Editing a nanobody against a bacterial GNAT acetyltransferase

The target was a bacterial N-acetyltransferase of the GNAT family, possibly one domain of a larger protein. Its sequence was: MSIRPARDGEAGFLSDLALRSKAHWGYDAEFLAACREELSLSGPELAGRRTAVAERDGRIVGFTTLEGEPPQGVLGMMFVDPDAIGQGVGRLLFTHVVETARALGFTRFTIDADPNAEPFYEAMGGVPAGRVPSGSIPGRTLTRYLRTIPE

The site spanned helices, strands and loops, and included several glutamates alongside valines, prolines, serines and glycines. The binder was a nanobody (VHH), which started as: QVQLVESGGGLVQAGGSLKVSCAASGREFSRLFMAWFRQAPGKEREFVSGIRRRGITYYADSVKGRFTISRDNTKNTVSLQMDSLKPEDTAVYYCAARWGFSSAYALLSLYGYWGQGTQVTVSS

A model of the two together, with the target as the first chain:
């Protein structure tokens, strides 16, 4: 299992992975359609969002983004292939985000967490830092987590 | 690579209206979240308004009901119609862009592309 930058040609695959991962949590078709814009990626976008993929046996099993410029950033996306859930992929990706953030000079980043992911982000050292409106679903709120970057 | 160029700034009397526009280069305009920020003398740059690829809009509380953001994906432009202008709206207005959407849309550090700004001056 290794982490590498996403390649331009992978945008379609990663967009599909994000949708499949979201669908795994039982969201219906109307909910997923409302999220489609947020979950849709293009090739140039991958580099602009510092997109990294987790690979196992030549297969992409997850990806994440670290967005913005020091000192503050955002973990904008983190998705694991449903077939790879429970195999440490999320931890590997999150550790990579922390290491990348430190190397680039970030002092912190935030995550606006899907409710199903709250236990994961808390386990990774995120601290609740308020509630924010969902960008895709009117009336829905998300917990914002703050992750500080030690030296 | 995205380049942004603002236009339409100027001098206007309080209560008046002004439209500023931002032209974007590149084929990826329709995928960008576009925003306006402003910076008054001696103050920090602050979020004014933003618009998603599908046209969903966001406004700072201080401009709600007075300002209207719009985009034209065929011409690669985003515009800000500013009505009922007040002296406190005097600022340099900056067009900004980022990939994707985040509910942290007011955070300056998330925007990777910026214009050089256009001056709006509201006289009393």
């Amino acid at each position: 299992m290794s982490i590498r930058p996403a390649r331009d040609g992978e945008a379609g695959f990663l967009s599909d992975l994000a949708l499949r991962s979201k669908a795994h949590w039982g969201y219906d078709a109307e909910f997923l359609a409302a999220c489609r814009e947020e979950l849709s990626l293009s090739g140039p976008e991958l580099a602009g969002r510092r997109t990294a993929v987790a690979e196992r046996d030549g297969r992409i099993v997850g990806f994440t983004t670290l967005e913005g410029e020091p000192p503050q950033g955002v973990l904008g996306m983190m998705f694991v292939d449903p077939d790879a859930i429970g195999q440490g992929v999320g931890r590997l990706l999150f550790t990579h985000v922390v290491e990348t953030a430190r190397a680039l000079g970030f002092t912190r980043f935030t995550i606006d967490a899907d409710p199903n992911a709250e236990p994961f982000y808390e386990a990774m050292g995120g601290v609740p830092a308020g509630r924010v409106p969902s960008g895709s679903i009117p009336g829905r709120t998300l917990t914002r987590y703050l992750r500080t970057i030690p030296e | 690579q995205v380049q942004l160029v603002e236009s339409g700034g100027g001098l206007v009397q309080a209560g008046g209206s002004l439209k500023v526009s931002c032209a974007a280069s590149g084929r990826e305009f329709s995928r960008l979240f576009m925003a306006w920020f402003r910076q008054a003398p001696g103050k920090e740059r602050e979020f004014v308004s933003g618009i998603r690829r599908r046209g969903i809009t966001y406004y700072a509380d201080s401009v709600k009901g007075r300002f209207t953001i719009s985009r034209d994906n065929t011409k690669n432009t985003v515009s800000l119609q500013m009505d009922s202008l007040k002296p406190e709206d005097t600022a340099v207005y900056y067009c900004a862009a980022r990939w994707g959407f985040s509910s942290a849309y007011a955070l300056l550090s998330l925007y990777g592309y910026w214009g050089q700004g256009t001056q709006v001056t509201v006289s009393s």

Binding effects were predicted by evaluating modelled interfaces, so neither structures nor outcomes were measured. Residues are numbered sequentially along each chain, not by an antibody scheme.

Round 1 tried Arg98Pro+Ser109Met in the binder's CDR3. Arg98 had formed a salt bridge with target Glu67, and Ser109 had hydrogen-bonded to the target backbone at Glu69 and Gln72. The predicted binding outcome, compared with the starting design, was a large loss. The variant could not be placed reliably. Proline removes the charge and restricts the backbone, but either edit could have been responsible.

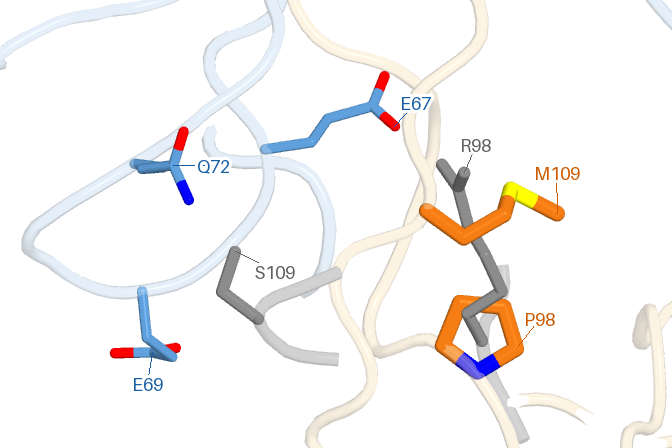
Arg98Pro+Ser109Met laid onto the earlier pose, with old side chains gray, new ones orange, and target Glu67, Glu69 and Gln72 blue. These views use one predicted model apiece and draw its polar contacts as dashes; the description keeps to bonds found in a majority of the models.

Round 2 tried Arg53Leu+Leu110Phe. Arg53 in CDR2 had hydrogen-bonded to the backbone of target Glu37, and Leu110 in CDR3 had rested against target Val74. The computed effect on binding was a large reduction. No trustworthy complex emerged, leaving both a lost hydrogen bond and an oversized ring as possible causes.

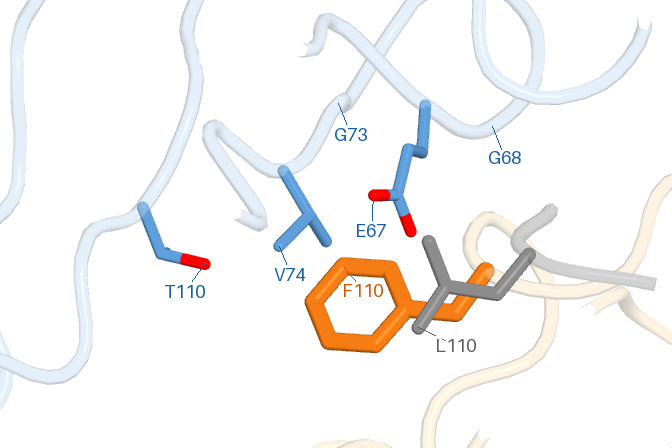
Leu110Phe near target Glu67, Gly73 and Val74.

Round 3 made Gly100Val in CDR3, where the glycine had only grazed target Glu45 and Arg49. The model estimated that this greatly diminished binding. It found no dependable arrangement, perhaps because branched valine needs more room and allows fewer backbone shapes.

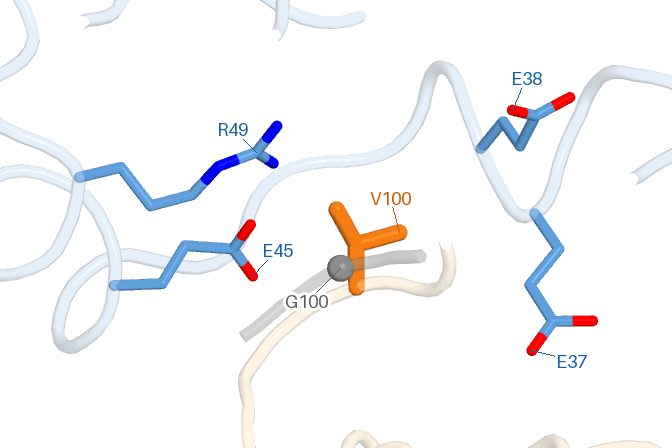
Gly100Val with target Glu37, Glu38, Glu45 and Arg49.

Round 4 tried Gly100Ala at the same lightly contacting position. With alanine in the binder, predicted affinity fell. Alanine still grazed target Glu45 and Arg49, but binder Arg54 lost its salt bridge to target Glu37, and binder Trp99 left target Gly48. Even a methyl group seemed to disturb the fit.

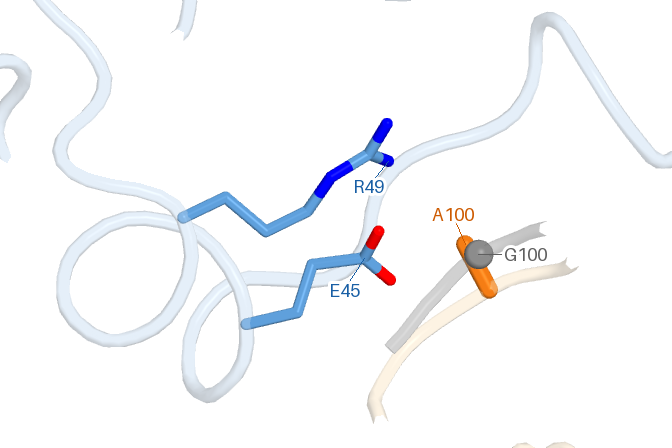
Gly100Ala beside target Glu45 and Arg49.

Round 5 made Ser102Arg in CDR3, replacing a serine that had brushed target Val74 and Asp112. The edit was a setback for modelled binding. The arginine reached target Gly76 and formed a salt bridge with Glu67, but lay close to the target's positive Arg49. That repulsion, and the loss of binder Arg53's hydrogen bond to target Glu37, may have outweighed the new pairing.

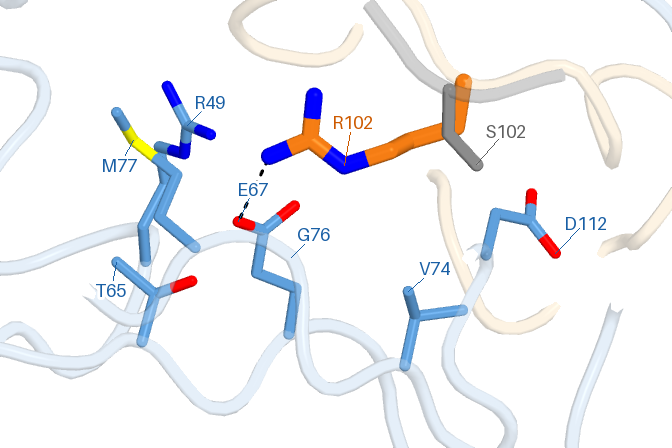
Ser102Arg among target Arg49, Glu67, Gly76 and Asp112.

Round 6 tried Leu107Lys in CDR3, where leucine had leaned on target Gln72. Against the running best, the predicted result was a loss of binding. Lysine touched target Val74 instead, and although new contacts appeared elsewhere, binder Arg53 and Arg54 lost polar links to target Glu37. The spot may suit a nonpolar side chain better.

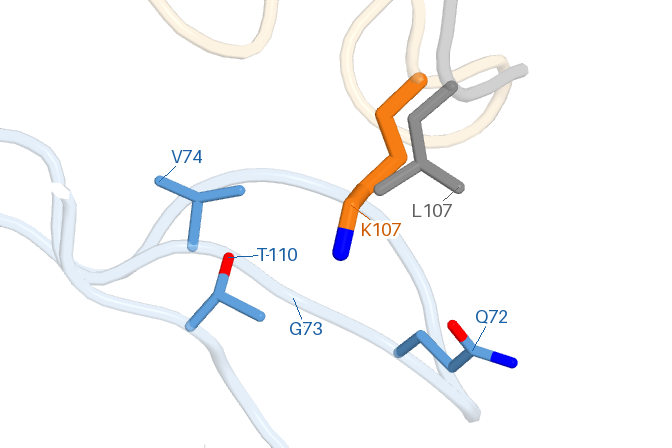
Leu107Lys near target Gln72 and Val74.

Round 7 made Trp99Lys in CDR3. The tryptophan had lain across target Pro44, Glu45, Gly48 and Arg49. The effect on computed binding was a steep reduction. No credible placement remained. A helical glycine leaves room for a broad ring, and slender, charged lysine probably could not cover that surface.

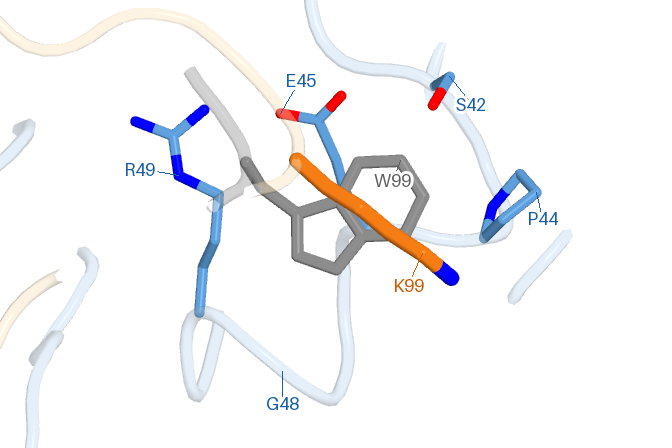
Trp99Lys against target Pro44, Glu45, Gly48 and Arg49.

Round 8 tried Arg31Asn in CDR1. Arginine had hydrogen-bonded to target Ser40, touched Ser42 and formed a salt bridge with Glu45. The model estimated that the edit boosted binding, and the variant replaced the starting design as the running best. Asparagine only skimmed target Ser42. Binder Tyr58 gained a hydrogen bond to target Gly135 and binder Phe101 met target Glu38, while the CDR2 arginines lost several polar contacts. These shifts did not readily explain the gain.

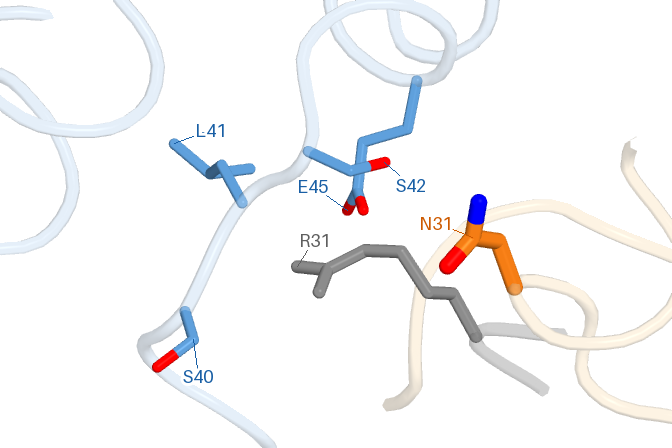
Arg31Asn with target Ser40, Ser42 and Glu45.

Round 9 made Arg52Asn+Arg54Leu in CDR2. Both arginines had lain against target Glu37, Arg52 with a salt bridge. With the pair in place, predicted affinity rose, and both edits were carried forward. Asn52 hydrogen-bonded to the backbone of target Gly135, and Leu54 settled against target Glu37 and Ser136. Binder Ile56 also reached that serine, and binder Glu28 regained a hydrogen bond to target Ser42. Thinning a run of three arginines may have let the loop sit closer, though neither edit was tested alone.

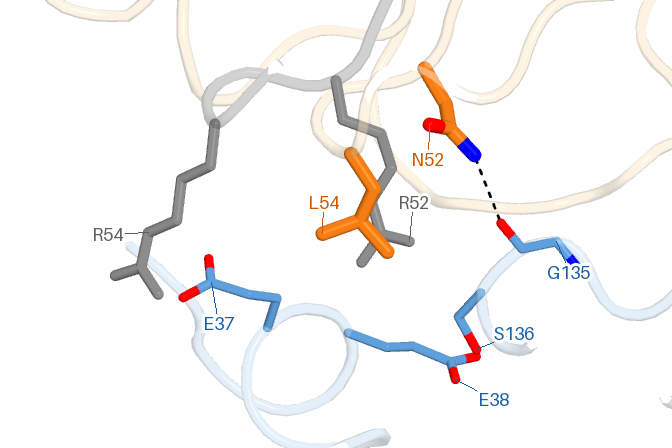
Arg52Asn+Arg54Leu near target Glu37, Glu38, Gly135 and Ser136.

Round 10 tried Leu110Gln, where leucine had been in contact with target Glu67 and Val74. In this binder, the edit was a major setback for predicted binding. Glutamine kept only the Val74 contact, and binder Ile56 came away from target Ser136. Burying a polar amide against valine was probably costly.

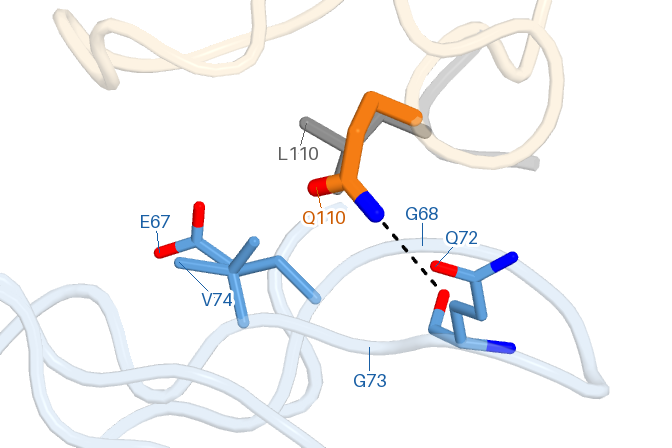
Leu110Gln beside target Glu67, Gln72 and Val74.

Round 11 made Asn31Arg, returning the starting residue to a position where asparagine had scarcely reached target Ser42. Relative to the running best, the computed binding outcome was a gain, and the edit was kept. Arginine again hydrogen-bonded to the backbone and side chain of target Ser40, touched Ser42 and paired with Glu45. Since round 8 had favored the opposite swap, its value apparently depended on the edited CDR2, perhaps because less positive charge now crowded the interface.

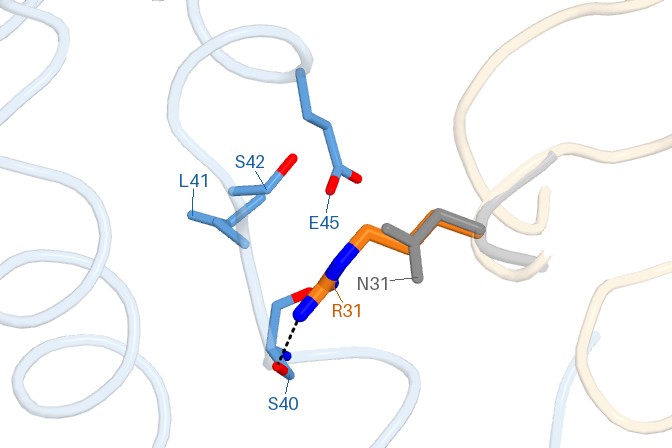
Asn31Arg with target Ser40, Ser42 and Glu45.

Round 12 tried Arg31Gln within that same network at target Ser40, Ser42 and Glu45. Judged against the running best, the predicted effect was reduced binding. Glutamine hydrogen-bonded to Ser42, but binder Glu28 lost its bond to that serine, and binder Arg53 lost one to target Ser40. In this background, a neutral amide seemed a poor substitute for arginine's reach and charge.

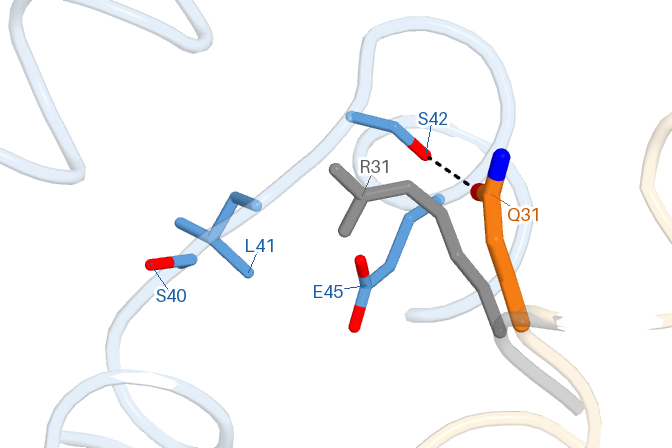
Arg31Gln near target Ser40, Ser42 and Glu45.

Round 13 made Ile56Val in CDR2, shortening a side chain that had rested on target Ser136. By the model's estimate, binding hardly changed, and isoleucine stayed. Valine just brushed target Gly135, which binder Phe101 no longer touched. The lost contacts presumably contributed little.

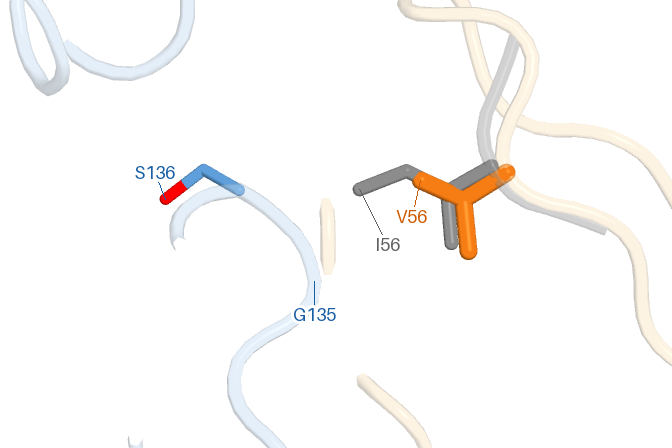
Ile56Val beside target Gly135 and Ser136.

Round 14 tried Tyr58Asn+Ser109Asp. Tyr58 in CDR2 had grazed target Ser134 and Gly135, and Ser109 had hydrogen-bonded to target Glu69 and Gln72. With both edits, predicted affinity roughly held, and neither was kept. Asn58 had no lasting target contact, while Asp109 preserved both bonds. The Glu69 bond joined backbone to backbone, which may partly explain the tolerance.

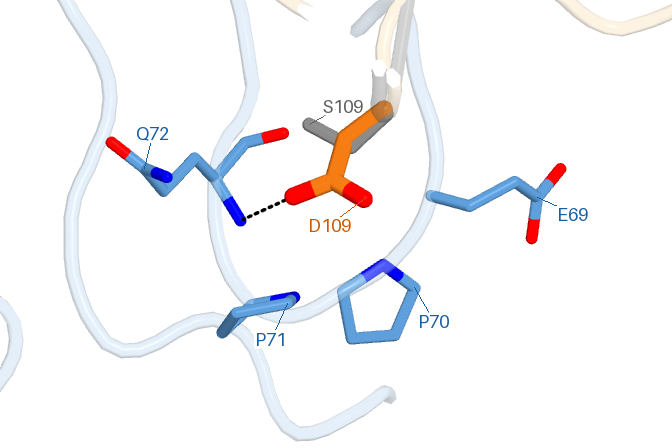
Ser109Asp along target Glu69, Pro70, Pro71 and Gln72.

Round 15 made Gly100Glu+Ser102Ile. Gly100 had lightly touched target Glu45, Arg49 and Glu67, and Ser102 had skimmed target Val74, Asp112 and Arg144. Together the edits were a severe setback for modelled binding. No reliable complex was obtained. Crowding would fit the earlier results at both positions, but the two effects could not be separated.

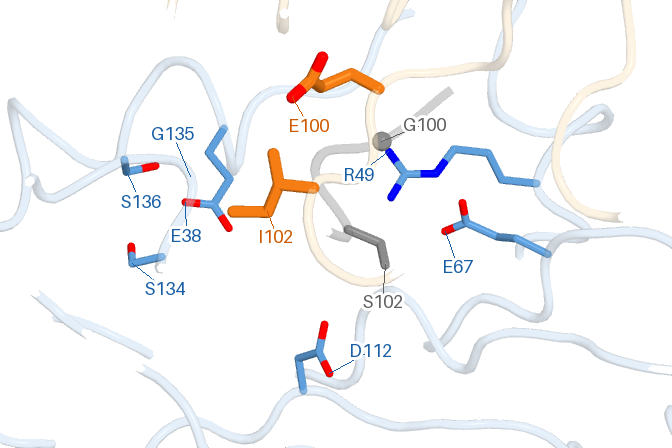
Gly100Glu+Ser102Ile among target Glu38, Arg49, Glu67 and Asp112.

Round 16 tried Leu107Asn, again replacing the leucine against target Gln72. The predicted outcome was a loss of binding. Asparagine hardly reached Gln72, and binder Ser109 lost its hydrogen bond to that residue's backbone. Taken with the lysine result, this suggested that leucine's nonpolar bulk helped seat the loop.

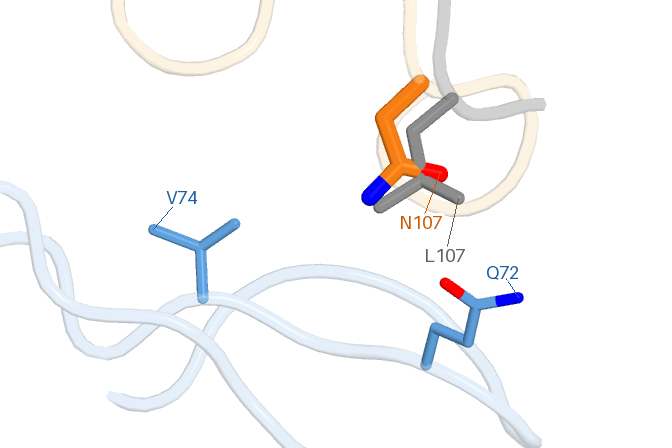
Leu107Asn near target Gln72 and Val74.

Round 17 made Arg53Asn+Phe101Leu. Arg53 had bonded to the target backbone at Glu37 and Ser40 and formed a salt bridge with Glu37. Phe101 in CDR3 had spanned target Glu37, Glu38, Gly135 and Ser136. The computed effect on binding was a reduction. Asn53 found no steady partner, and Leu101 retained only Glu38. Both replacements were plausibly too small, though their separate costs were unknown.

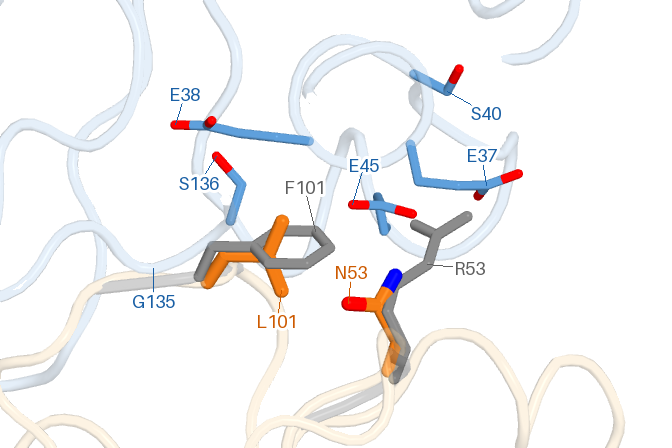
Arg53Asn+Phe101Leu with target Glu37, Glu38, Ser40, Gly135 and Ser136.

Round 18 tried Asn52His+Arg53Lys. Asn52 had hydrogen-bonded to target Gly135, and Arg53 had held target Glu37 and Ser40. The model estimated that the pair diminished binding. Histidine kept the Gly135 bond and added one to target Glu38, while lysine kept the Glu37 backbone bond but lost the salt bridge and the Ser40 bond. CDR3 gained contacts, but binder Arg31 lost its salt bridge to target Glu45 and its bond to the Ser40 backbone. The additions apparently did not repay the disrupted arginine contacts.

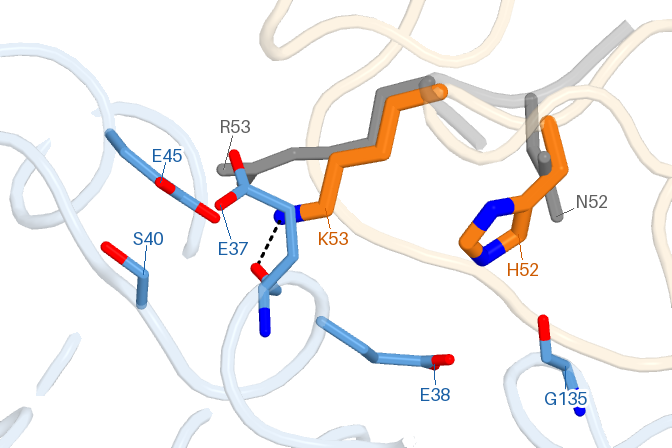
Asn52His+Arg53Lys near target Glu37, Glu38, Ser40 and Gly135.

The best design overall came from round 11 and differed from the start only by Arg52Asn+Arg54Leu. It was predicted to bind far better than the start, with a confidently modelled interface. Its sequence was: QVQLVESGGGLVQAGGSLKVSCAASGREFSRLFMAWFRQAPGKEREFVSGINRLGITYYADSVKGRFTISRDNTKNTVSLQMDSLKPEDTAVYYCAARWGFSSAYALLSLYGYWGQGTQVTVSS

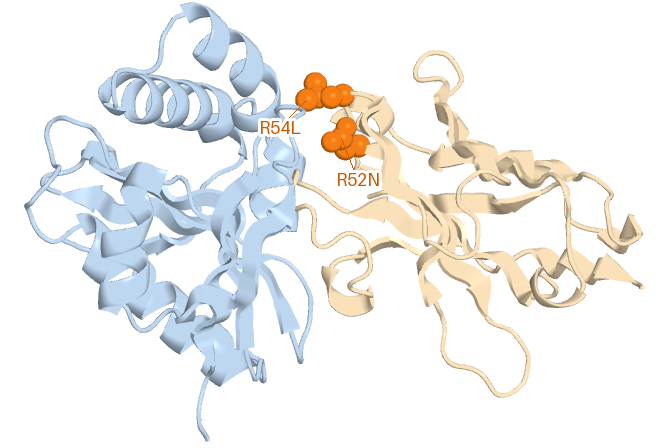
The final complex, with the target pale blue, the binder pale orange and the Arg52Asn+Arg54Leu side chains as orange spheres.

The predictions favored a binder with positive charge in selected places: Arg31 facing target Ser40 and Glu45, and Arg53 facing target Glu37, flanked by a small polar Asn52 and a nonpolar Leu54. Arginine at 31 was preferred only once that flanking pair was present. In CDR3, they favored the broad ring of Trp99 over the target helix at Pro44 to Arg49, and leucines at 107 and 110 against target Gln72 and Val74. Aromatic Phe101 bridged the target's Glu37 and Gly135 regions, although neither it nor binder Arg53 was edited alone.

Binder positions 56, 58 and 109 tolerated valine, asparagine and aspartate, respectively. The predictions argued against replacing Gly100, putting polar or charged residues at 99, 107 or 110, and placing an arginine at 102 near target Arg49, even where it gained a salt bridge.